Substitutions in a nanobody against an SCP domain-containing protein

Target, an SCP domain-containing protein: MLALVNQERSKVGCSPLTTSAPLTSLAQNFSEDMAARGFFDHTDPDGDTPWDRAAQAGVQGLAAENIARGQADAQAVMDGWMNSEGHRANILNCDYKTIGIGVHEGSGGPWWTQNFGF

Starting nanobody, numbered sequentially along the chain: EVQLVESGGGVVQPGRSLRLSCAASGFTFSDYWMHWVRQAPGKGLEWIGNINYKGITSYNPSLKSLVTISRDDSTNTLYLQMNSLRAEDTAIYYCARQGPIGGGGLSIFDAFDYWGKGTLVTVSS

Backbone model:
Amino acid sequence: MLALVNQERSKVGCSPLTTSAPLTSLAQNFSEDMAARGFFDHTDPDGDTPWDRAAQAGVQGLAAENIARGQADAQAVMDGWMNSEGHRANILNCDYKTIGIGVHEGSGGPWWTQNFGF
Amino acid sequence: EVQLVESGGGVVQPGRSLRLSCAASGFTFSDYWMHWVRQAPGKGLEWIGNINYKGITSYNPSLKSLVTISRDDSTNTLYLQMNSLRAEDTAIYYCARQGPIGGGGLSIFDAFDYWGKGTLVTVSS
């Protein structure tokens, strides 16, 4: 996933993203929660947005979130996101510096989350 | 009507401090996340940080040592404290209210439903 993201970013002259452990934990927990509670939305059943969840976890500088469900591998997910204007804009935003990626293979999935950081 | 009005901008010398205010009206201020954003001349928007309805803050890591965001819900006012100002901090500073979020790819700027008109800060000797 990270290599594919940085491939696309290089085509538009953006710096490569680096992995952030706090953002990775945030993304992984969210992929697991979507599967566990059976929802697919940036807002969870508690009414918490990505920024609510970041605040609860003490994560600084969350900039954006992409989610996907059902794609079997990273290439399929990237193809879908790059064909969506809003998802593509997050991937290609040169102001972002860090990324966390979460994947959960459970029922109804795979469940994919990208969290981007400033 | 929802209004956000920034004030406190002006010309300051490098190394000095400045506090900006954002007066909010037309909504229940204490229920909302509030953000500060800036735009330097000829540059794109830069997110500075936010404060939620519980007073929890988050900052752009590149700025976190230079800024402090606070809120006073009794006066419906959002604050940005800036310290050790540099010429590169010259910008128009905006406050913004976080509104409902949508689906698709979500960025923090997509979440803002109302913006102030901005206040200019010029850091110059």

All structures and binding effects here are computed, and only experiments could confirm them.

Round 1 combines G104V and G105T in the nanobody's CDR3, where the glycine backbones hydrogen-bond to target His42 and His87, respectively. The predicted effect is negative, and the starting design remains the current lead. No reliable binding pose emerges, perhaps because the loop needs glycine's flexibility or small size at one or both positions.

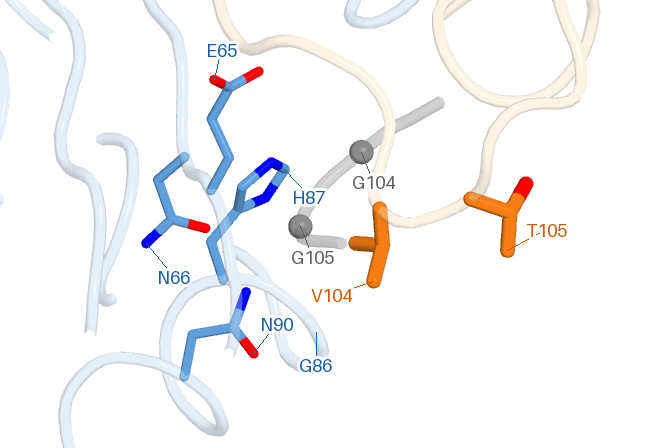
G104V and G105T, with old side chains in gray, new ones in orange, and target Glu65, Asn66, Gly86, His87 and Asn90 in blue. Dashes in these pictures mark polar contacts in a single prediction; a bond that most other predictions lack is treated as absent in the text.

Round 2 makes W33F in CDR1. The tryptophan rests against target Trp51 and Asp52 and hydrogen-bonds to the latter. Predicted affinity increases, and the substitution is kept. Phe33 loses the hydrogen bond but retains the packing, while binder Ile56 now meets target Ala55 and binder Ala111 meets target Trp51. The smaller ring may let the surfaces settle closer.

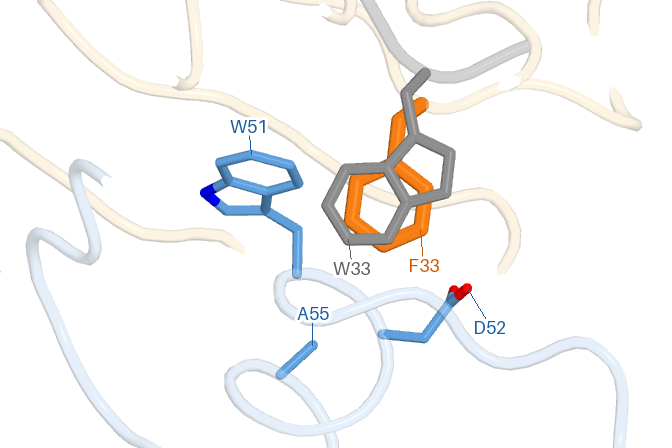
W33F with target Trp51, Asp52 and Ala55.

Round 3 tries Q98Y in CDR3, replacing a glutamine that hydrogen-bonds to target Thr49. The variant is predicted to bind far worse and is dropped. Its placement on the target is uncertain, possibly because a rigid ring cannot fit where glutamine does.

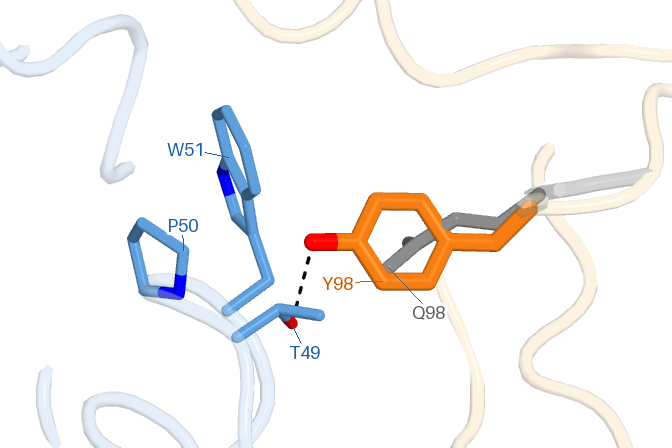
Q98Y with target Thr49, Pro50 and Trp51.

Round 4 replaces the same partner of target Thr49 through Q98I. This is far inferior by the score, so Gln98 stays. There is no dependable pose to inspect, but isoleucine branches near the backbone and its side chain cannot hydrogen-bond, either of which could matter.

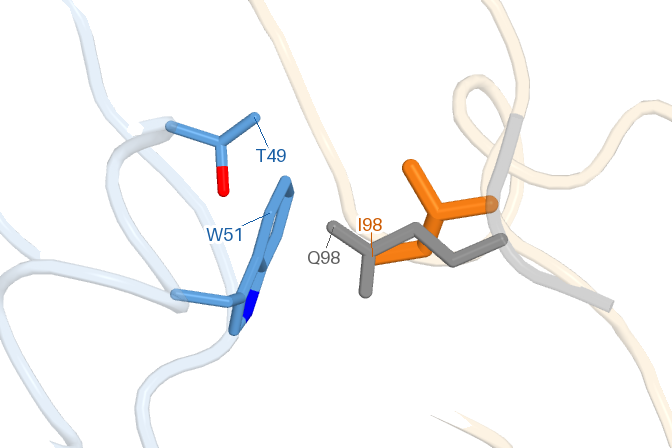
Q98I with target Thr49 and Trp51.

Round 5 introduces I101V in CDR3, where isoleucine lies against target His42 and Thr49. The predicted effect is positive, and this becomes the current lead. Val101 keeps only the Thr49 contact. The contacts alone do not explain the gain, though a shorter side chain may ease the loop's fit.

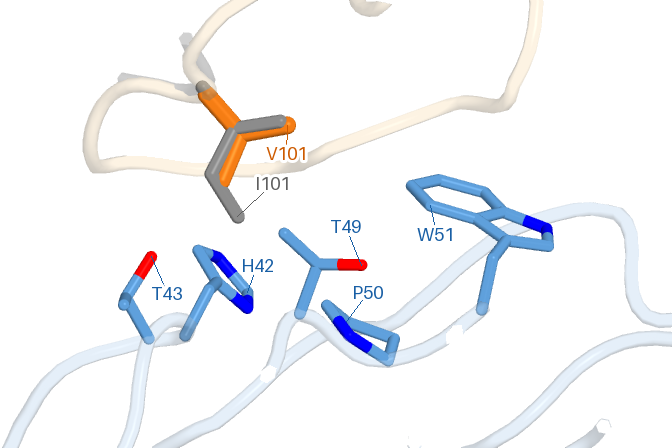
I101V with target His42, Thr43, Thr49, Pro50 and Trp51.

Round 6 pairs F33Y with G105Q. Binder Phe33 contacts target Trp51 and Asp52, and the Gly105 backbone hydrogen-bonds to target His87. Predicted affinity decreases sharply, and neither is kept. The complex cannot be modelled with confidence. The added hydroxyl or the loss of glycine could be responsible.

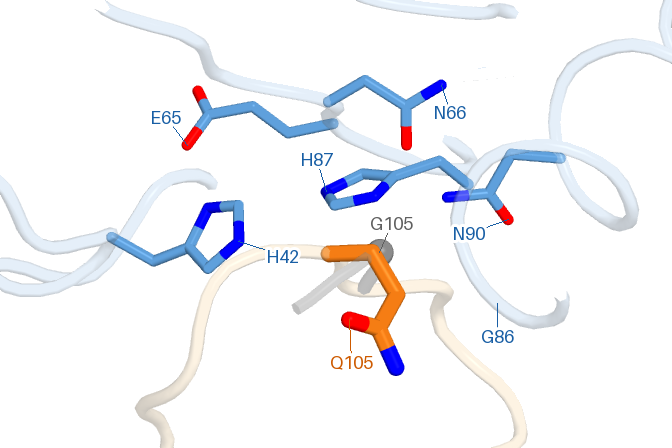
G105Q amid target residues including His42, His87 and Asn90.

Round 7 brings together Y53R in CDR2 and V101Y. Binder Tyr53 hydrogen-bonds to target Asp52, while Val101 touches target Thr49. The pair is predicted to bind much worse and is discarded. No convincing pose results. Crowding at position 101 is plausible, since trimming that residue helped, but the two effects are not separated.

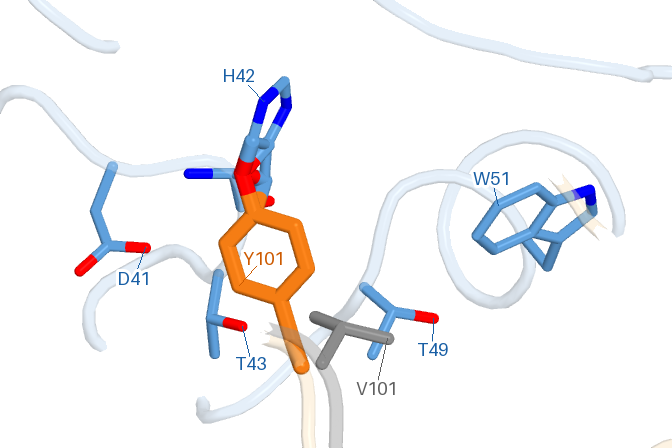
V101Y with target Asp41, His42, Thr43, Thr49 and Trp51.

Round 8 tests Y59F in CDR2, where the tyrosine backbone hydrogen-bonds to target Gln60 and Gly61. Predicted affinity is essentially unchanged, and Tyr59 stays. Phe59 retains the Gln60 bond and loses the one to Gly61. The hydroxyl probably matters little because this position interacts through its backbone.

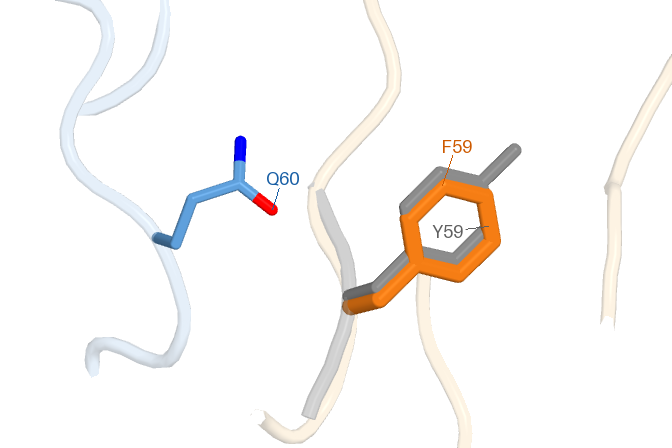
Y59F with target Gln60.

Round 9 repeats Q98Y on the current lead, in which Gln98 only grazes target Thr49 and Trp51. The predicted effect is strongly negative, and glutamine is retained. Again the pose is unresolved, suggesting that light contact does not imply room for a ring.

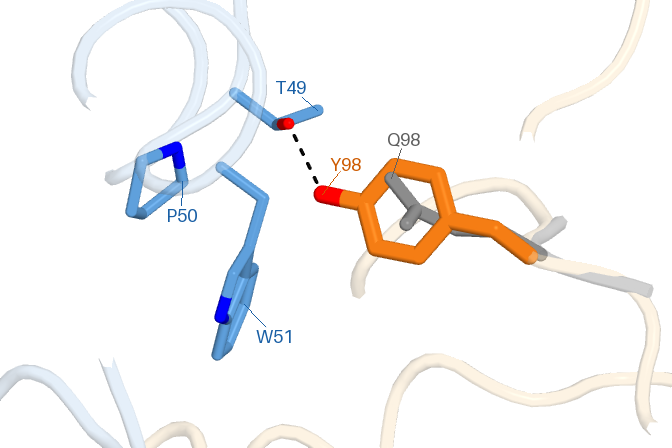
Q98Y beside target Thr49, Pro50 and Trp51.

Round 10 puts Q98R at that same lightly touching position. It is inferior by the score and is set aside. Arg98 nevertheless packs against and hydrogen-bonds to target Thr49, and forms a salt bridge with target Asp52. These contacts do not account for the loss, although the cost of partly burying a charge might.

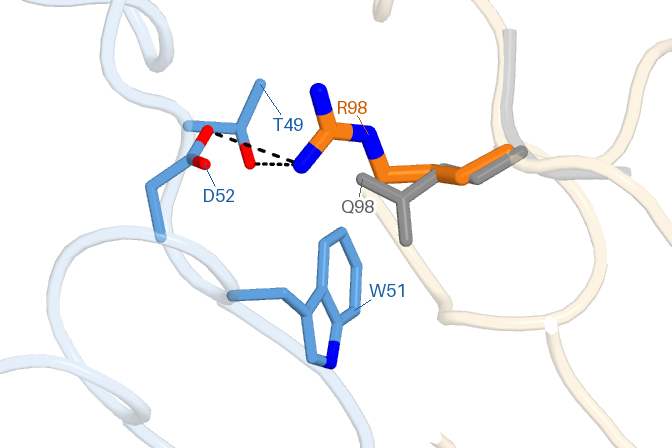
Q98R with target Thr49, Trp51 and Asp52.

Round 11 couples I56R in CDR2 with V101Y, replacing side chains that sit against target Ala55 and Thr49, respectively. Predicted affinity decreases steeply, leaving the current lead in place. The nanobody finds no well-defined position. Both variants carrying Tyr101 fare badly, which casts suspicion on it, though arginine may also suit the nonpolar Ala55 contact poorly.

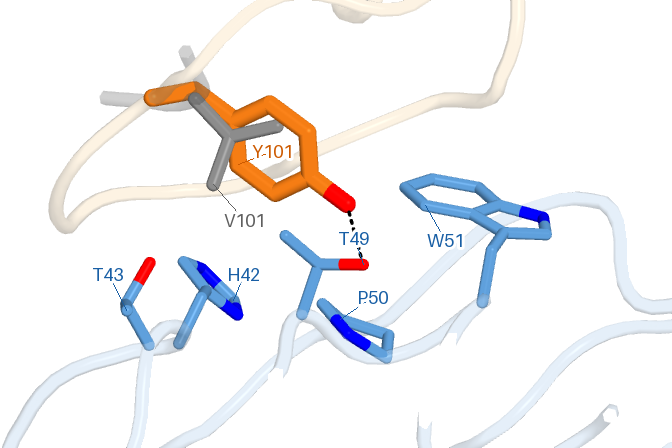
V101Y with target His42, Thr43, Thr49, Pro50 and Trp51.

Round 12 makes V101H alone, changing the valine next to target Thr49. The variant is predicted to bind far worse, and Val101 stays. No trustworthy pose is found. This single substitution supports the inference that the site prefers a small aliphatic group to a ring.

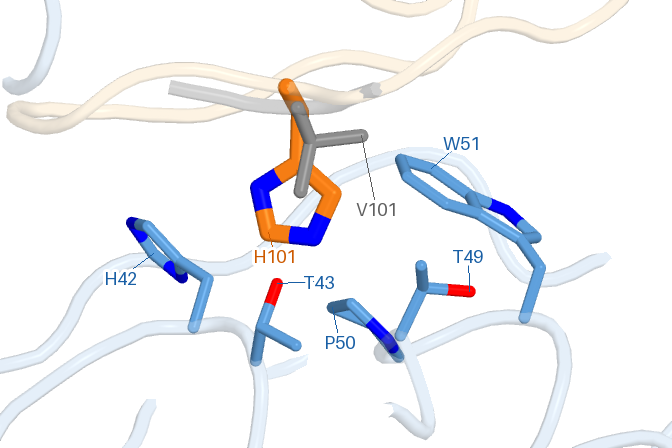
V101H with target His42, Thr43, Thr49, Pro50 and Trp51.

Round 13 tries A111I in CDR3, where alanine contacts target Trp51. The predicted effect is about neutral, so Ala111 remains. Isoleucine meets the same tryptophan, and its extra bulk seems to be tolerated without adding anything.

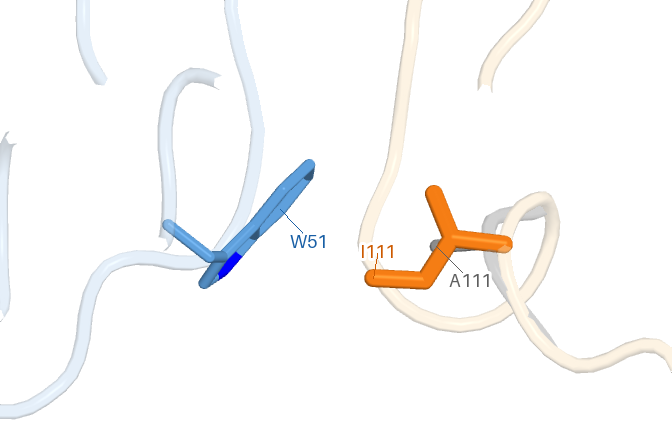
A111I with target Trp51.

Round 14 introduces I108Y in CDR3. The isoleucine nestles against target Trp51, Ala63 and Phe118 and shares a backbone hydrogen bond with Ala63. By the score the variant is far inferior, and it is dropped. Its binding mode is uncertain. Tyrosine may overfill this hydrophobic patch and disturb the backbone pairing.

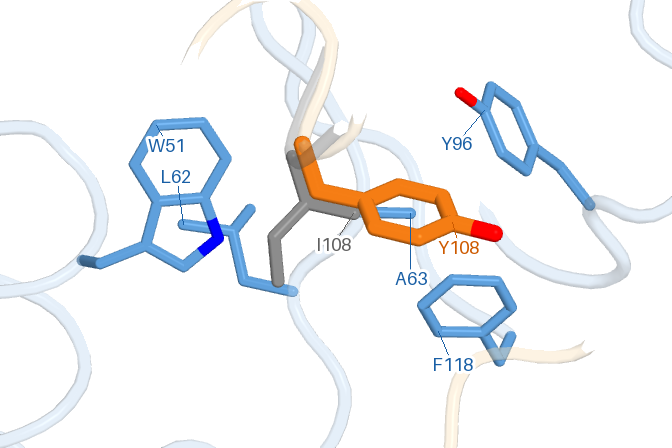
I108Y with target Trp51, Leu62, Ala63, Tyr96 and Phe118.

Round 15 combines N52S and Y53R in CDR2. Binder Asn52 just brushes target Ala55, and binder Tyr53 hydrogen-bonds to target Asp52. Predicted affinity increases greatly, and both enter the current lead. Arg53 forms a salt bridge with target Asp52, Ser52 remains in faint contact with target Ala55, and binder Phe33 now packs against that alanine too. Charge pairing is a likely contributor, though the smaller serine may share the credit. The result also suggests that Y53R in round 7 was undermined by V101Y or needed Ser52.

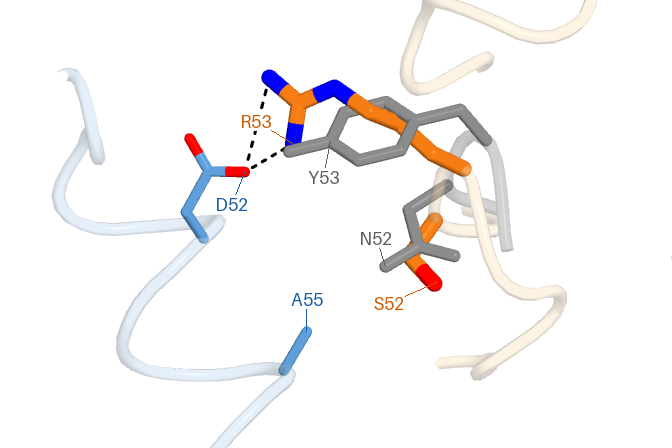
N52S and Y53R with target Asp52 and Ala55.

Round 16 joins Y59I to Q98Y. The Tyr59 backbone hydrogen-bonds to target Gln60, while Gln98 now hydrogen-bonds to target Thr49 and leans on target Trp51. The predicted effect is heavily negative, and both are rejected. No credible pose forms. Tyr98 could suffice to explain this, given its earlier results, so the effect of Ile59 is unknown.

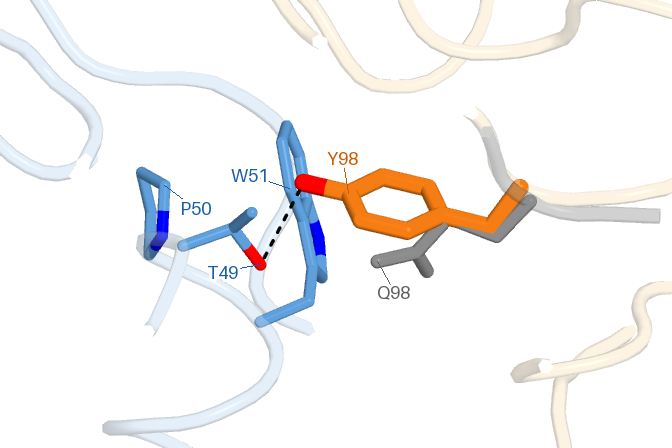
Q98Y near target Thr49, Pro50 and Trp51.

Round 17 makes G105V and S107N in CDR3. The Gly105 backbone hydrogen-bonds to target His87, and Ser107 skims target Trp51, Ala63, Ala64, Asn90 and Tyr96. The variant is predicted to bind much worse and is not kept. Val105 loses the His87 bond and scarcely reaches target His42, while Asn107 packs against target Ala64.

Elsewhere, binder Val101 gains contacts with target Thr43 and Trp51, and binder Leu106 trades target Pro50 for Gly86. The hydrogen bonds from binder Gln98 to target Thr49 and from binder Gly104 to target His42 disappear. The loop appears to shift, with the new contacts failing to repay those lost.

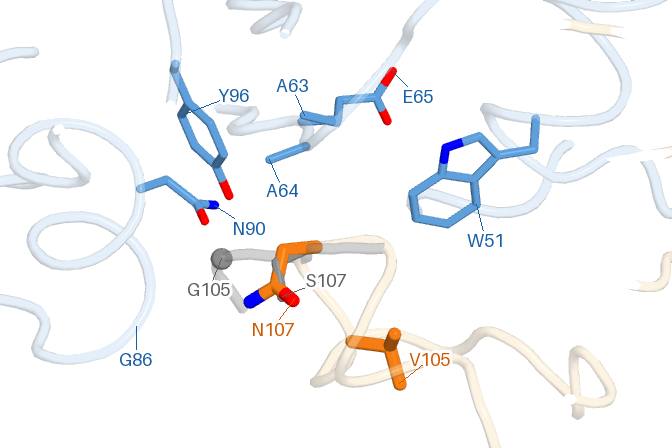
G105V and S107N amid target residues including Trp51, Ala64, Gly86 and Asn90.

Round 18 tests F112L at a CDR3 position with no persistent target contact. It is superior by the score and is kept. Leu112 makes no lasting contact either, so the interface does not explain the gain. An indirect effect on loop shape is possible.

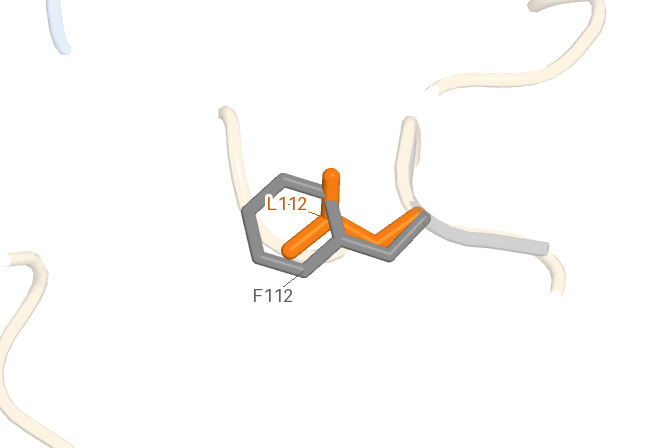
F112L, with no target residue close enough to be drawn.

The best design carries W33F, N52S, Y53R, I101V and F112L. It is predicted to bind far better than the start, and its interface is modelled with confidence.

Final nanobody: EVQLVESGGGVVQPGRSLRLSCAASGFTFSDYFMHWVRQAPGKGLEWIGNISRKGITSYNPSLKSLVTISRDDSTNTLYLQMNSLRAEDTAIYYCARQGPVGGGGLSIFDALDYWGKGTLVTVSS

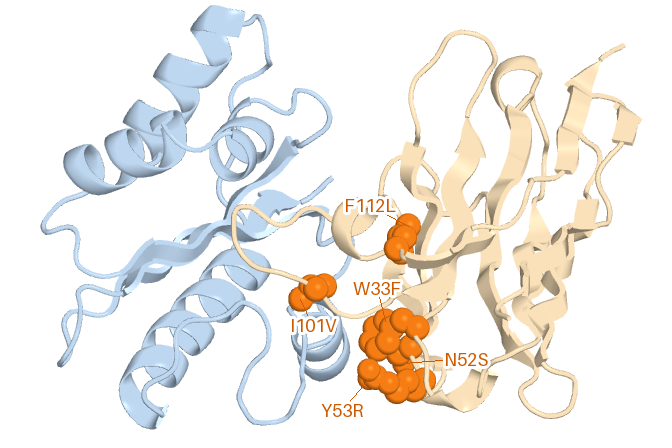
The final complex, with the target in pale blue, the binder in pale orange and side chains that differ from the start as orange spheres.

Against this target, the predictions favor a CDR3 held by backbone hydrogen bonds and aliphatic packing. Binder Gly104 and Gly105 bond to target His42 and His87. Binder Leu106 bonds to target Glu65 and Asn90 while lying against His42, Pro50 and Trp51, and binder Ile108 pairs with target Ala63 while contacting Trp51 and Phe118. Beside target Thr49, the preferred binder residues are glutamine at 98 and a small valine at 101. Away from the interface, leucine is favored over phenylalanine at 112.

On the target helix bearing Trp51, Asp52 and Ala55, the predictions favor binder phenylalanine at 33 and a positively charged arginine at 53, together with serine at 52. Binder Ile56 and Ala111 add nonpolar contacts there. Binder residues 57 to 59 hydrogen-bond to target Gln60 and Gly61, and framework Trp47, Asn60 and Pro61, never varied here, rest against target Phe118.

The predictions argue against replacing Gln98, placing rings at 101 or 108, and, on the evidence of paired substitutions only, adding side chains at 104 and 105. Extra contacts alone do not ensure higher predicted affinity, and several of the gains come with smaller side chains.